Designing a nanobody against tetratricopeptide repeat protein 19

A histidine, able both to stack against rings and to form hydrogen bonds, lies among leucines and charged side chains on a helical face of the target, mitochondrial tetratricopeptide repeat protein 19 from Eupercaria.

The target sequence, possibly one domain of the protein, is: MSDLATVLDLRGLHAEALALVRRAVDLSRSAGHPDQHVLLGNMAGILLHTGRLEDSVRFYLEALGLARQAGDQEAVDQIHLGLQEVKKRDQERKEKEEAAQK

The starting nanobody is: DVQLVESGGGLVQPGGSLRLSCAYSGSISDISFMDWYRQAPGKERELVAGIVFLGGGYADSTNYADSVKGRFTISRDSAKNTVYLQMNSLKPEDTAVYYCNAQLYGGPPRSTYWGQGTQVTVSS

Every structure and binding outcome here is computed, and none is measured. Residues are numbered sequentially along each chain, without an antibody numbering scheme. Each trial edits the binder and is compared with the reference, the best design so far.

1. What does S32->N + Y105->F do? S32 in CDR1 has no lasting contact, while Y105 in CDR3 touches target H80 and hydrogen-bonds to D77 and, through backbone, to Q84. Predicted binding is improved, and this becomes the reference. The pose shifts: F105 lies against target L83, Q84 and K87, binder F33 trades target L64 for L83, and binder Q103 bonds to target H80. N32 stays free. Losing the hydroxyl may let the ring settle elsewhere, but the edits are not tested separately.

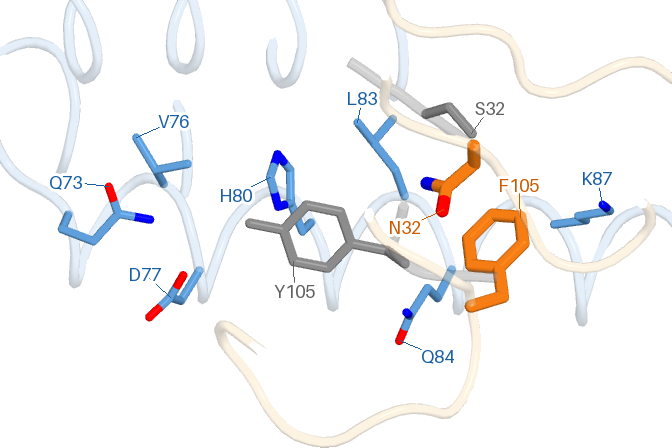
Y105->F + S32->N near target D77, H80, L83, Q84 and K87, with old side chains gray, new ones orange and target residues blue. Here and below, any dashes link polar atoms that lie close in one sampled model; the description keeps to bonds found in a majority of the models.

2. How does L54->R fare? L54 in CDR2 rests on target V57 and L83. The edit reduces predicted binding and is dropped. No reliable pose emerges, but a charged group is probably a poor partner for these nonpolar side chains.

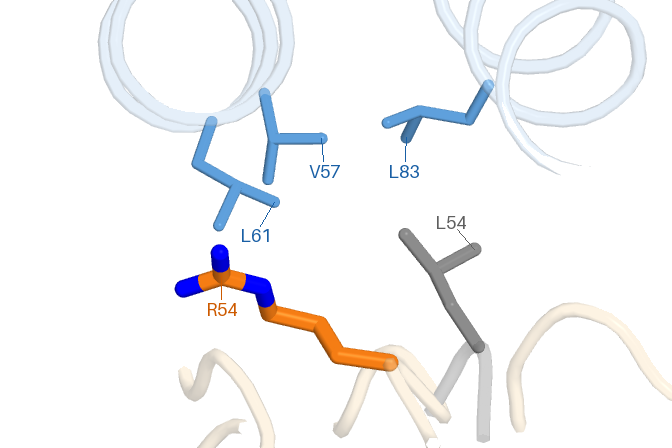
L54->R overlaid on the reference pose, beside target V57, L61 and L83.

3. What follows from F33->L + D35->T + Y58->T? In CDR1, F33 touches target H80 and L83, and D35 forms a salt bridge with target R68. Y58 in CDR2 meets target E54, V57 and D90. Predicted binding is greatly reduced, so the reference stays. The variant cannot be placed with confidence. Removing aromatic surface and a charge pair together plausibly costs too much, though no single edit can be blamed.

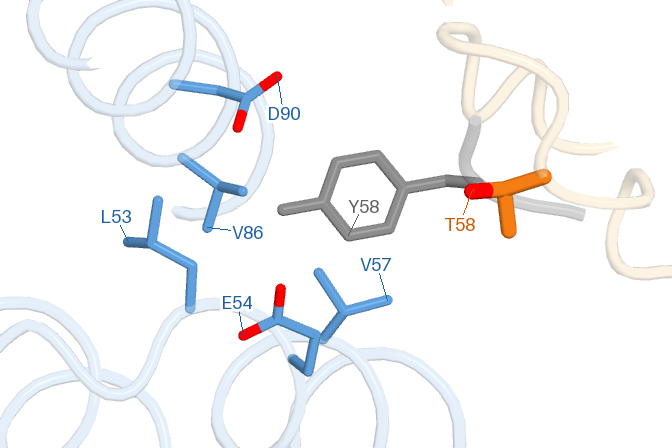
Y58->T on the reference pose, near target E54, V57 and D90.

4. What about F33->N + L54->E + R110->E? F33 contacts target H80 and L83, and L54 contacts target V57 and L83. R110 in CDR3 lies along target Q73 and pairs with D77. There is a large reduction in predicted binding, and nothing is kept. With the pose uncertain, the likely causes are polar groups on a nonpolar patch and an acid facing target D77.

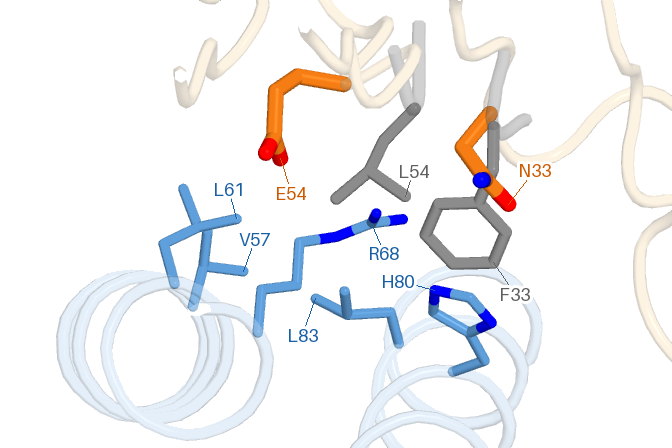
L54->E + F33->N set on the reference pose, with target V57, L61, H80 and L83.

5. Does F33->Y make a difference? The phenylalanine sits against target H80 and L83. Predicted binding is essentially unchanged, and the reference keeps F33. The tyrosine touches target L64, R68 and H80 and hydrogen-bonds to the histidine. Meanwhile binder Q103 loses its own bond there, and binder F105 leaves target Q84 and K87 for H80. The hydroxyl seems tolerated, with gains and losses cancelling.

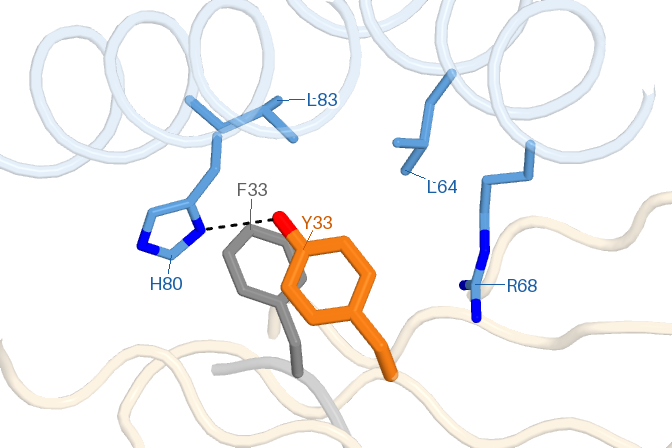
F33->Y among target L64, R68, H80 and L83.

6. What happens with F33->V? Again the edit replaces the ring touching target H80 and L83. Predicted binding is reduced, and F33 stays. The model finds no dependable arrangement, perhaps because valine, although hydrophobic, is too short to cover the same surface.

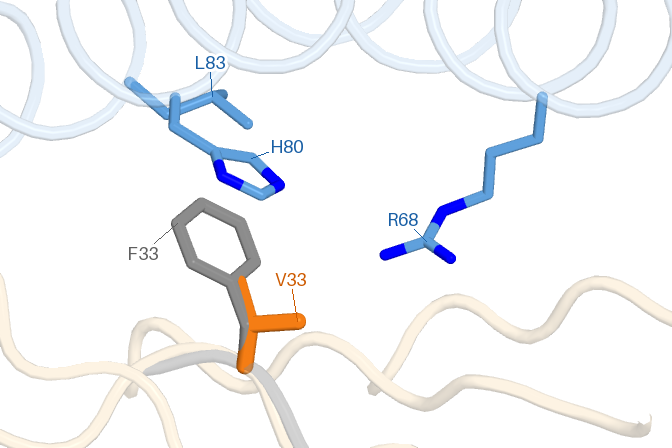
F33->V superimposed on the reference pose, near target R68, H80 and L83.

7. How does V52->W + Y58->V compare? V52 in CDR2 touches target L61, and Y58 spans target E54, V57 and D90. The pair sharply reduces predicted binding and is set aside. Its placement is unresolved. Tryptophan may be too bulky, valine may fall short of the tyrosine's partners, or both.

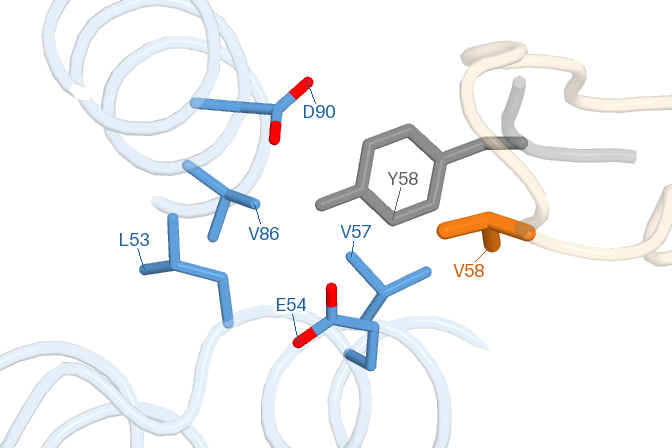
Y58->V beside target E54, V57, V86 and D90.

8. What is the effect of R110->Q? The arginine lies against target Q73 and forms a salt bridge with D77. Predicted binding is reduced, so R110 remains. No trustworthy pose results. Glutamine can still hydrogen-bond but is neutral, which suggests that the positive charge matters.

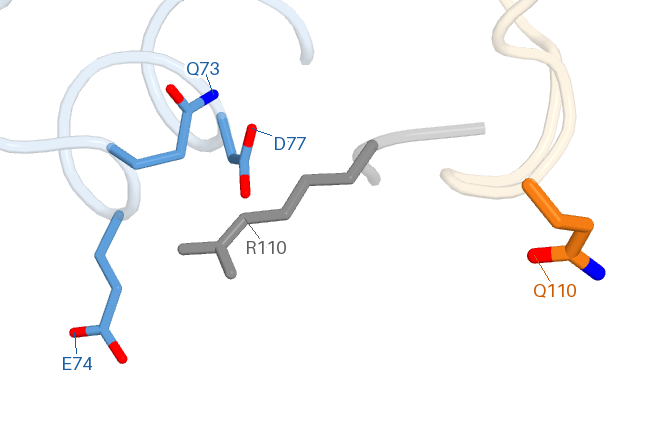
R110->Q on the reference pose, with target Q73, E74 and D77.

9. Where does V52->F lead? The valine's only partner is target L61. Predicted binding improves, giving a new reference. In a shifted pose, F52 reaches target L61, L64, H80 and L83. Binder F33 moves from target L83 to L64 and R68, and binder N32 meets target H80, while binder L54 and Y58 lose target V57 and E54 respectively. The ring probably fills a largely nonpolar space between helices that valine leaves open.

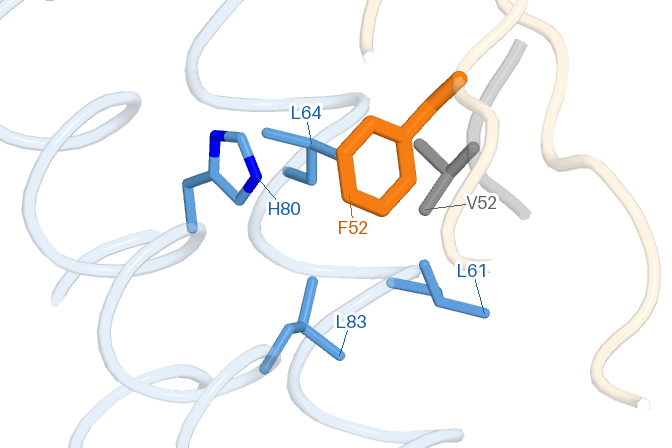
V52->F amid target L61, L64, H80 and L83.

10. What does F33->L do alone? F33 now leans on target L64 and R68. Predicted binding is strongly reduced, and the edit is discarded. The complex has no well-defined pose. Since valine also loses ground and tyrosine holds level, this position appears to need a broad aromatic ring.

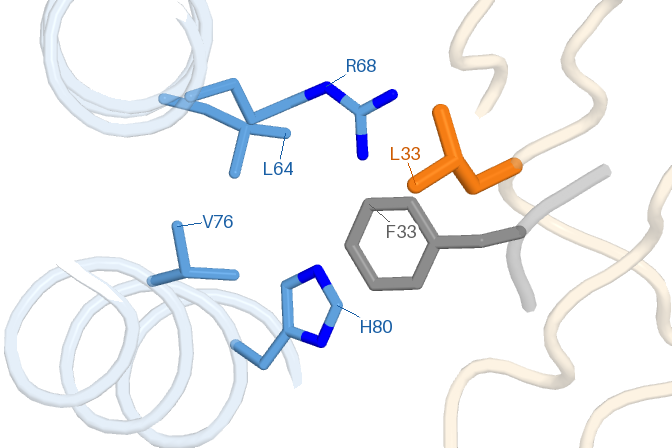
F33->L near target L64, R68, V76 and H80.

11. And R110->E by itself? R110 holds its salt bridge to target D77. The result is greatly reduced predicted binding, and the reference stands. No convincing pose is found, but repulsion between acids would explain why reversing the charge seems to cost more than removing it.

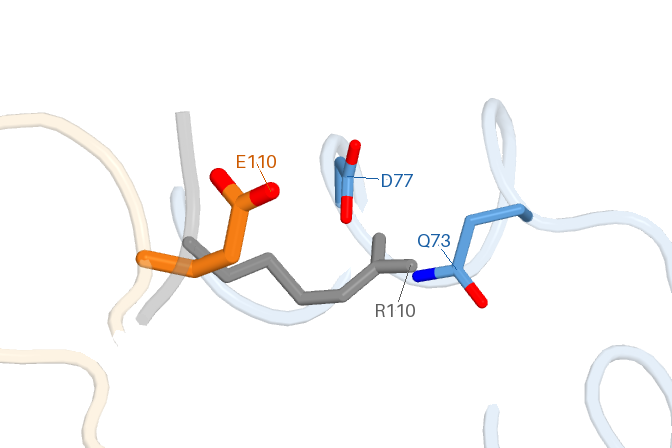
R110->E overlaid on the reference pose, by target Q73 and D77.

12. What comes of F53->I? F53 in CDR2 makes no consistent contact with the target. Predicted binding is improved, and the edit joins the reference. I53 makes none either, and binder N63 loses a hydrogen bond to target R68. The contacts do not explain this gain.

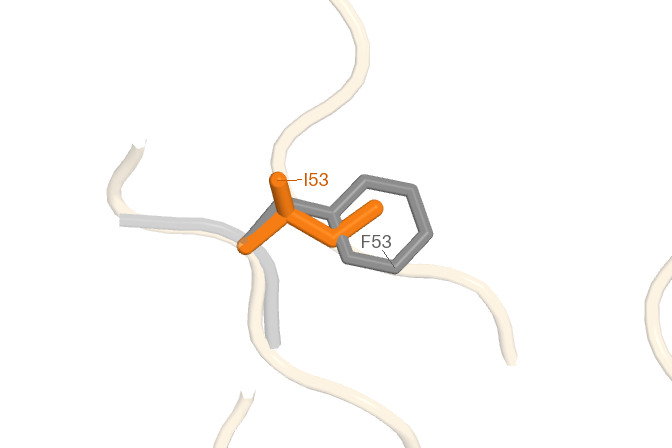
F53->I, with no target residue near enough to draw.

13. How does F105->Y + P108->S turn out? F105 touches target D77, H80 and L81, with a backbone hydrogen bond to Q84, while P108 in CDR3 has no regular partner. Predicted binding stays about the same, and neither edit is adopted. Y105 hydrogen-bonds to target Q73 and D77 and keeps H80, S108 remains free, and binder F33 gains target V76. The new bonds may merely offset the loss of target L81 and Q84.

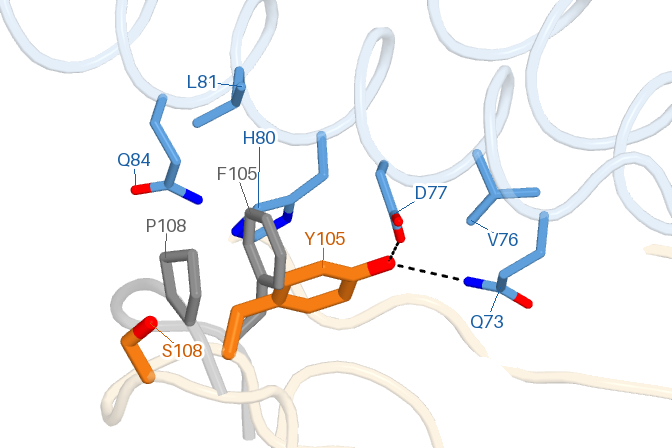
F105->Y + P108->S with target Q73, D77, H80, L81 and Q84.

14. What does L54->M + G56->F bring? L54 rests against target L83 and K87, with a backbone hydrogen bond to the lysine. G56, also in CDR2, only grazes target K87 and K94. Predicted binding is much reduced, leaving the reference in place. The variant has no settled pose. Replacing glycine with a large ring could crowd or strain the loop, and methionine may fit less snugly, but these effects cannot be separated.

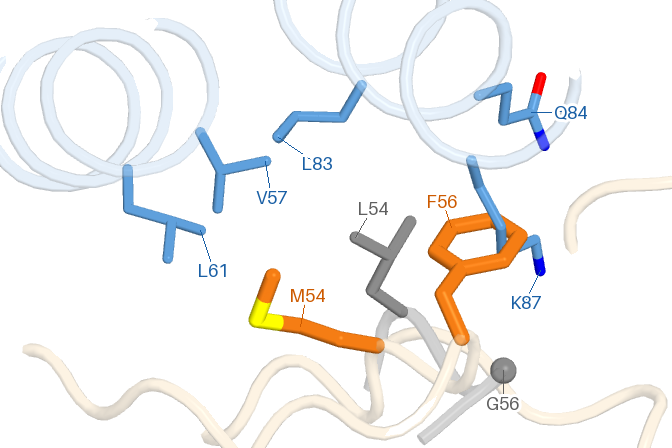
L54->M + G56->F placed on the reference pose, near target L61, L83 and K87.

15. What results from I31->G + M34->L + F105->Y? I31 and M34 in CDR1 lack stable target contacts, while F105 meets target D77, H80, L81 and Q84. Together they improve predicted binding, and all are carried forward. G31 makes a backbone hydrogen bond to target H80, which binder N32 releases. Y105 bonds to target Q73 and D77 while lying on H80, and L34 has no target partner. Because F105->Y brings no net gain in trial 13, the CDR1 edits may matter, perhaps through glycine letting the backbone approach, but none is isolated.

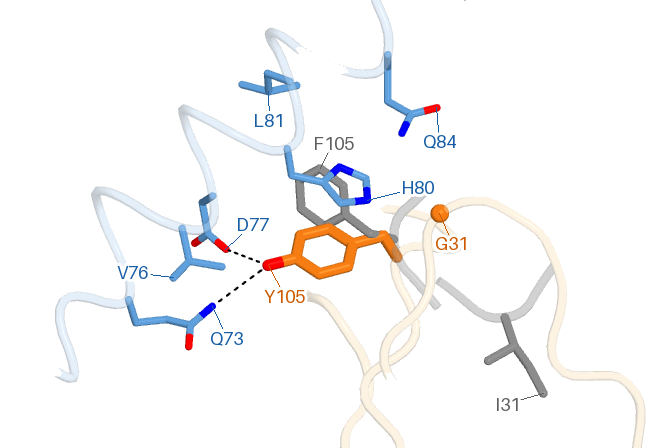
F105->Y + I31->G around target Q73, D77 and H80.

16. How does the design respond to D35->W + Y58->W? D35 pairs with target R68, and Y58 touches target V57 and hydrogen-bonds to D90. Predicted binding is heavily reduced, and both edits are dropped. No pose is credible enough to inspect. Tryptophan supplies neither the negative charge nor the hydroxyl, and its bulk may obstruct either site.

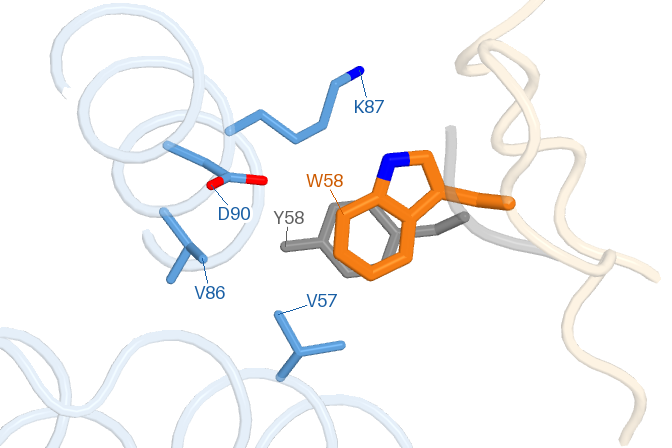
Y58->W on the reference pose, beside target V57, V86, K87 and D90.

17. What happens with F33->L + Y58->H + R110->L? F33 covers target L64, R68 and V76, Y58 meets target V57 and D90, and R110 engages target Q73 and D77. Predicted binding is greatly reduced, and the reference holds. The nanobody adopts a different pose, with L33 on target L61, H58 hydrogen-bonded to target E54 and R93, and L110 on target H80. These contacts apparently cannot replace the earlier ring packing and salt bridge.

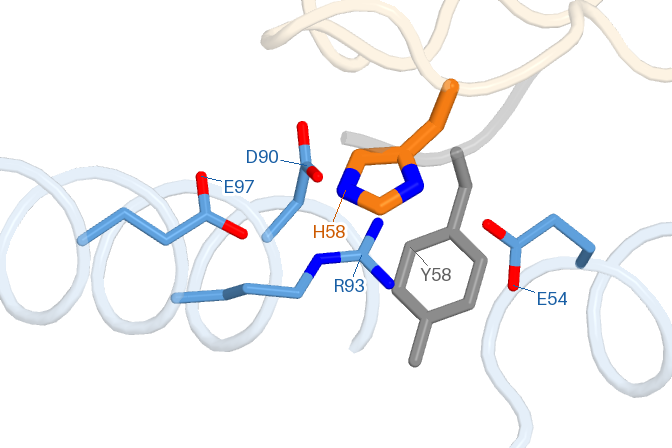
Y58->H with the old binder laid onto the new pose, near target E54, D90, R93 and E97.

The best design overall comes from trial 15 and carries I31->G + S32->N + M34->L + V52->F + F53->I, with position 105 back to tyrosine. Its predicted binding is greatly improved over the start, and its interface is modelled with confidence.

Its sequence is: DVQLVESGGGLVQPGGSLRLSCAYSGSISDGNFLDWYRQAPGKERELVAGIFILGGGYADSTNYADSVKGRFTISRDSAKNTVYLQMNSLKPEDTAVYYCNAQLYGGPPRSTYWGQGTQVTVSS

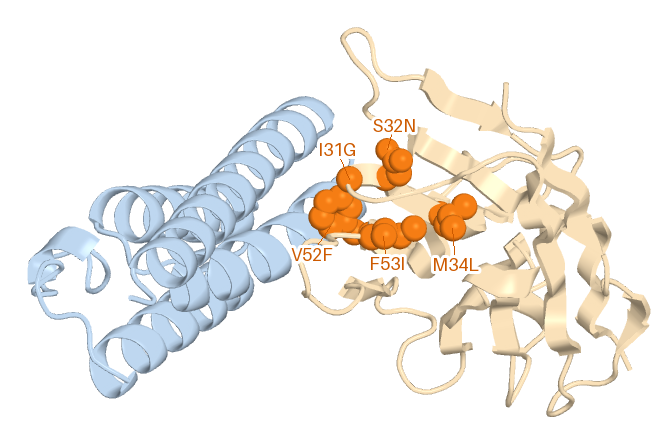
The whole final complex, with the target pale blue, the binder pale orange and side chains that differ from the start as orange spheres.

What does this target want from a binder? The predictions favor a nonpolar, aromatic center. Binder F52 spans target L61, L64, H80 and L83, position 33 takes phenylalanine or tyrosine against target L64 and R68, and binder L54 covers target L61, L83 and K87. Target H80 also meets the backbone at binder G31 and the ring at position 105, where both phenylalanine and tyrosine are accommodated.

Around that center, the predictions favor complementary charges and hydrogen bonds, most clearly binder R110 opposite target D77. Binder D35 opposite target R68 and binder Y58 opposite target D90 also look worth keeping, although they are only edited in combinations. Isoleucine is preferred to phenylalanine at binder position 53, for no evident reason. The predictions disfavor aliphatic side chains at binder position 33, arginine at 54, and a neutral or acidic residue at 110. Less certainly, they also disfavor an acid at 54, tryptophan at 35, 52 or 58, and a large ring at 56.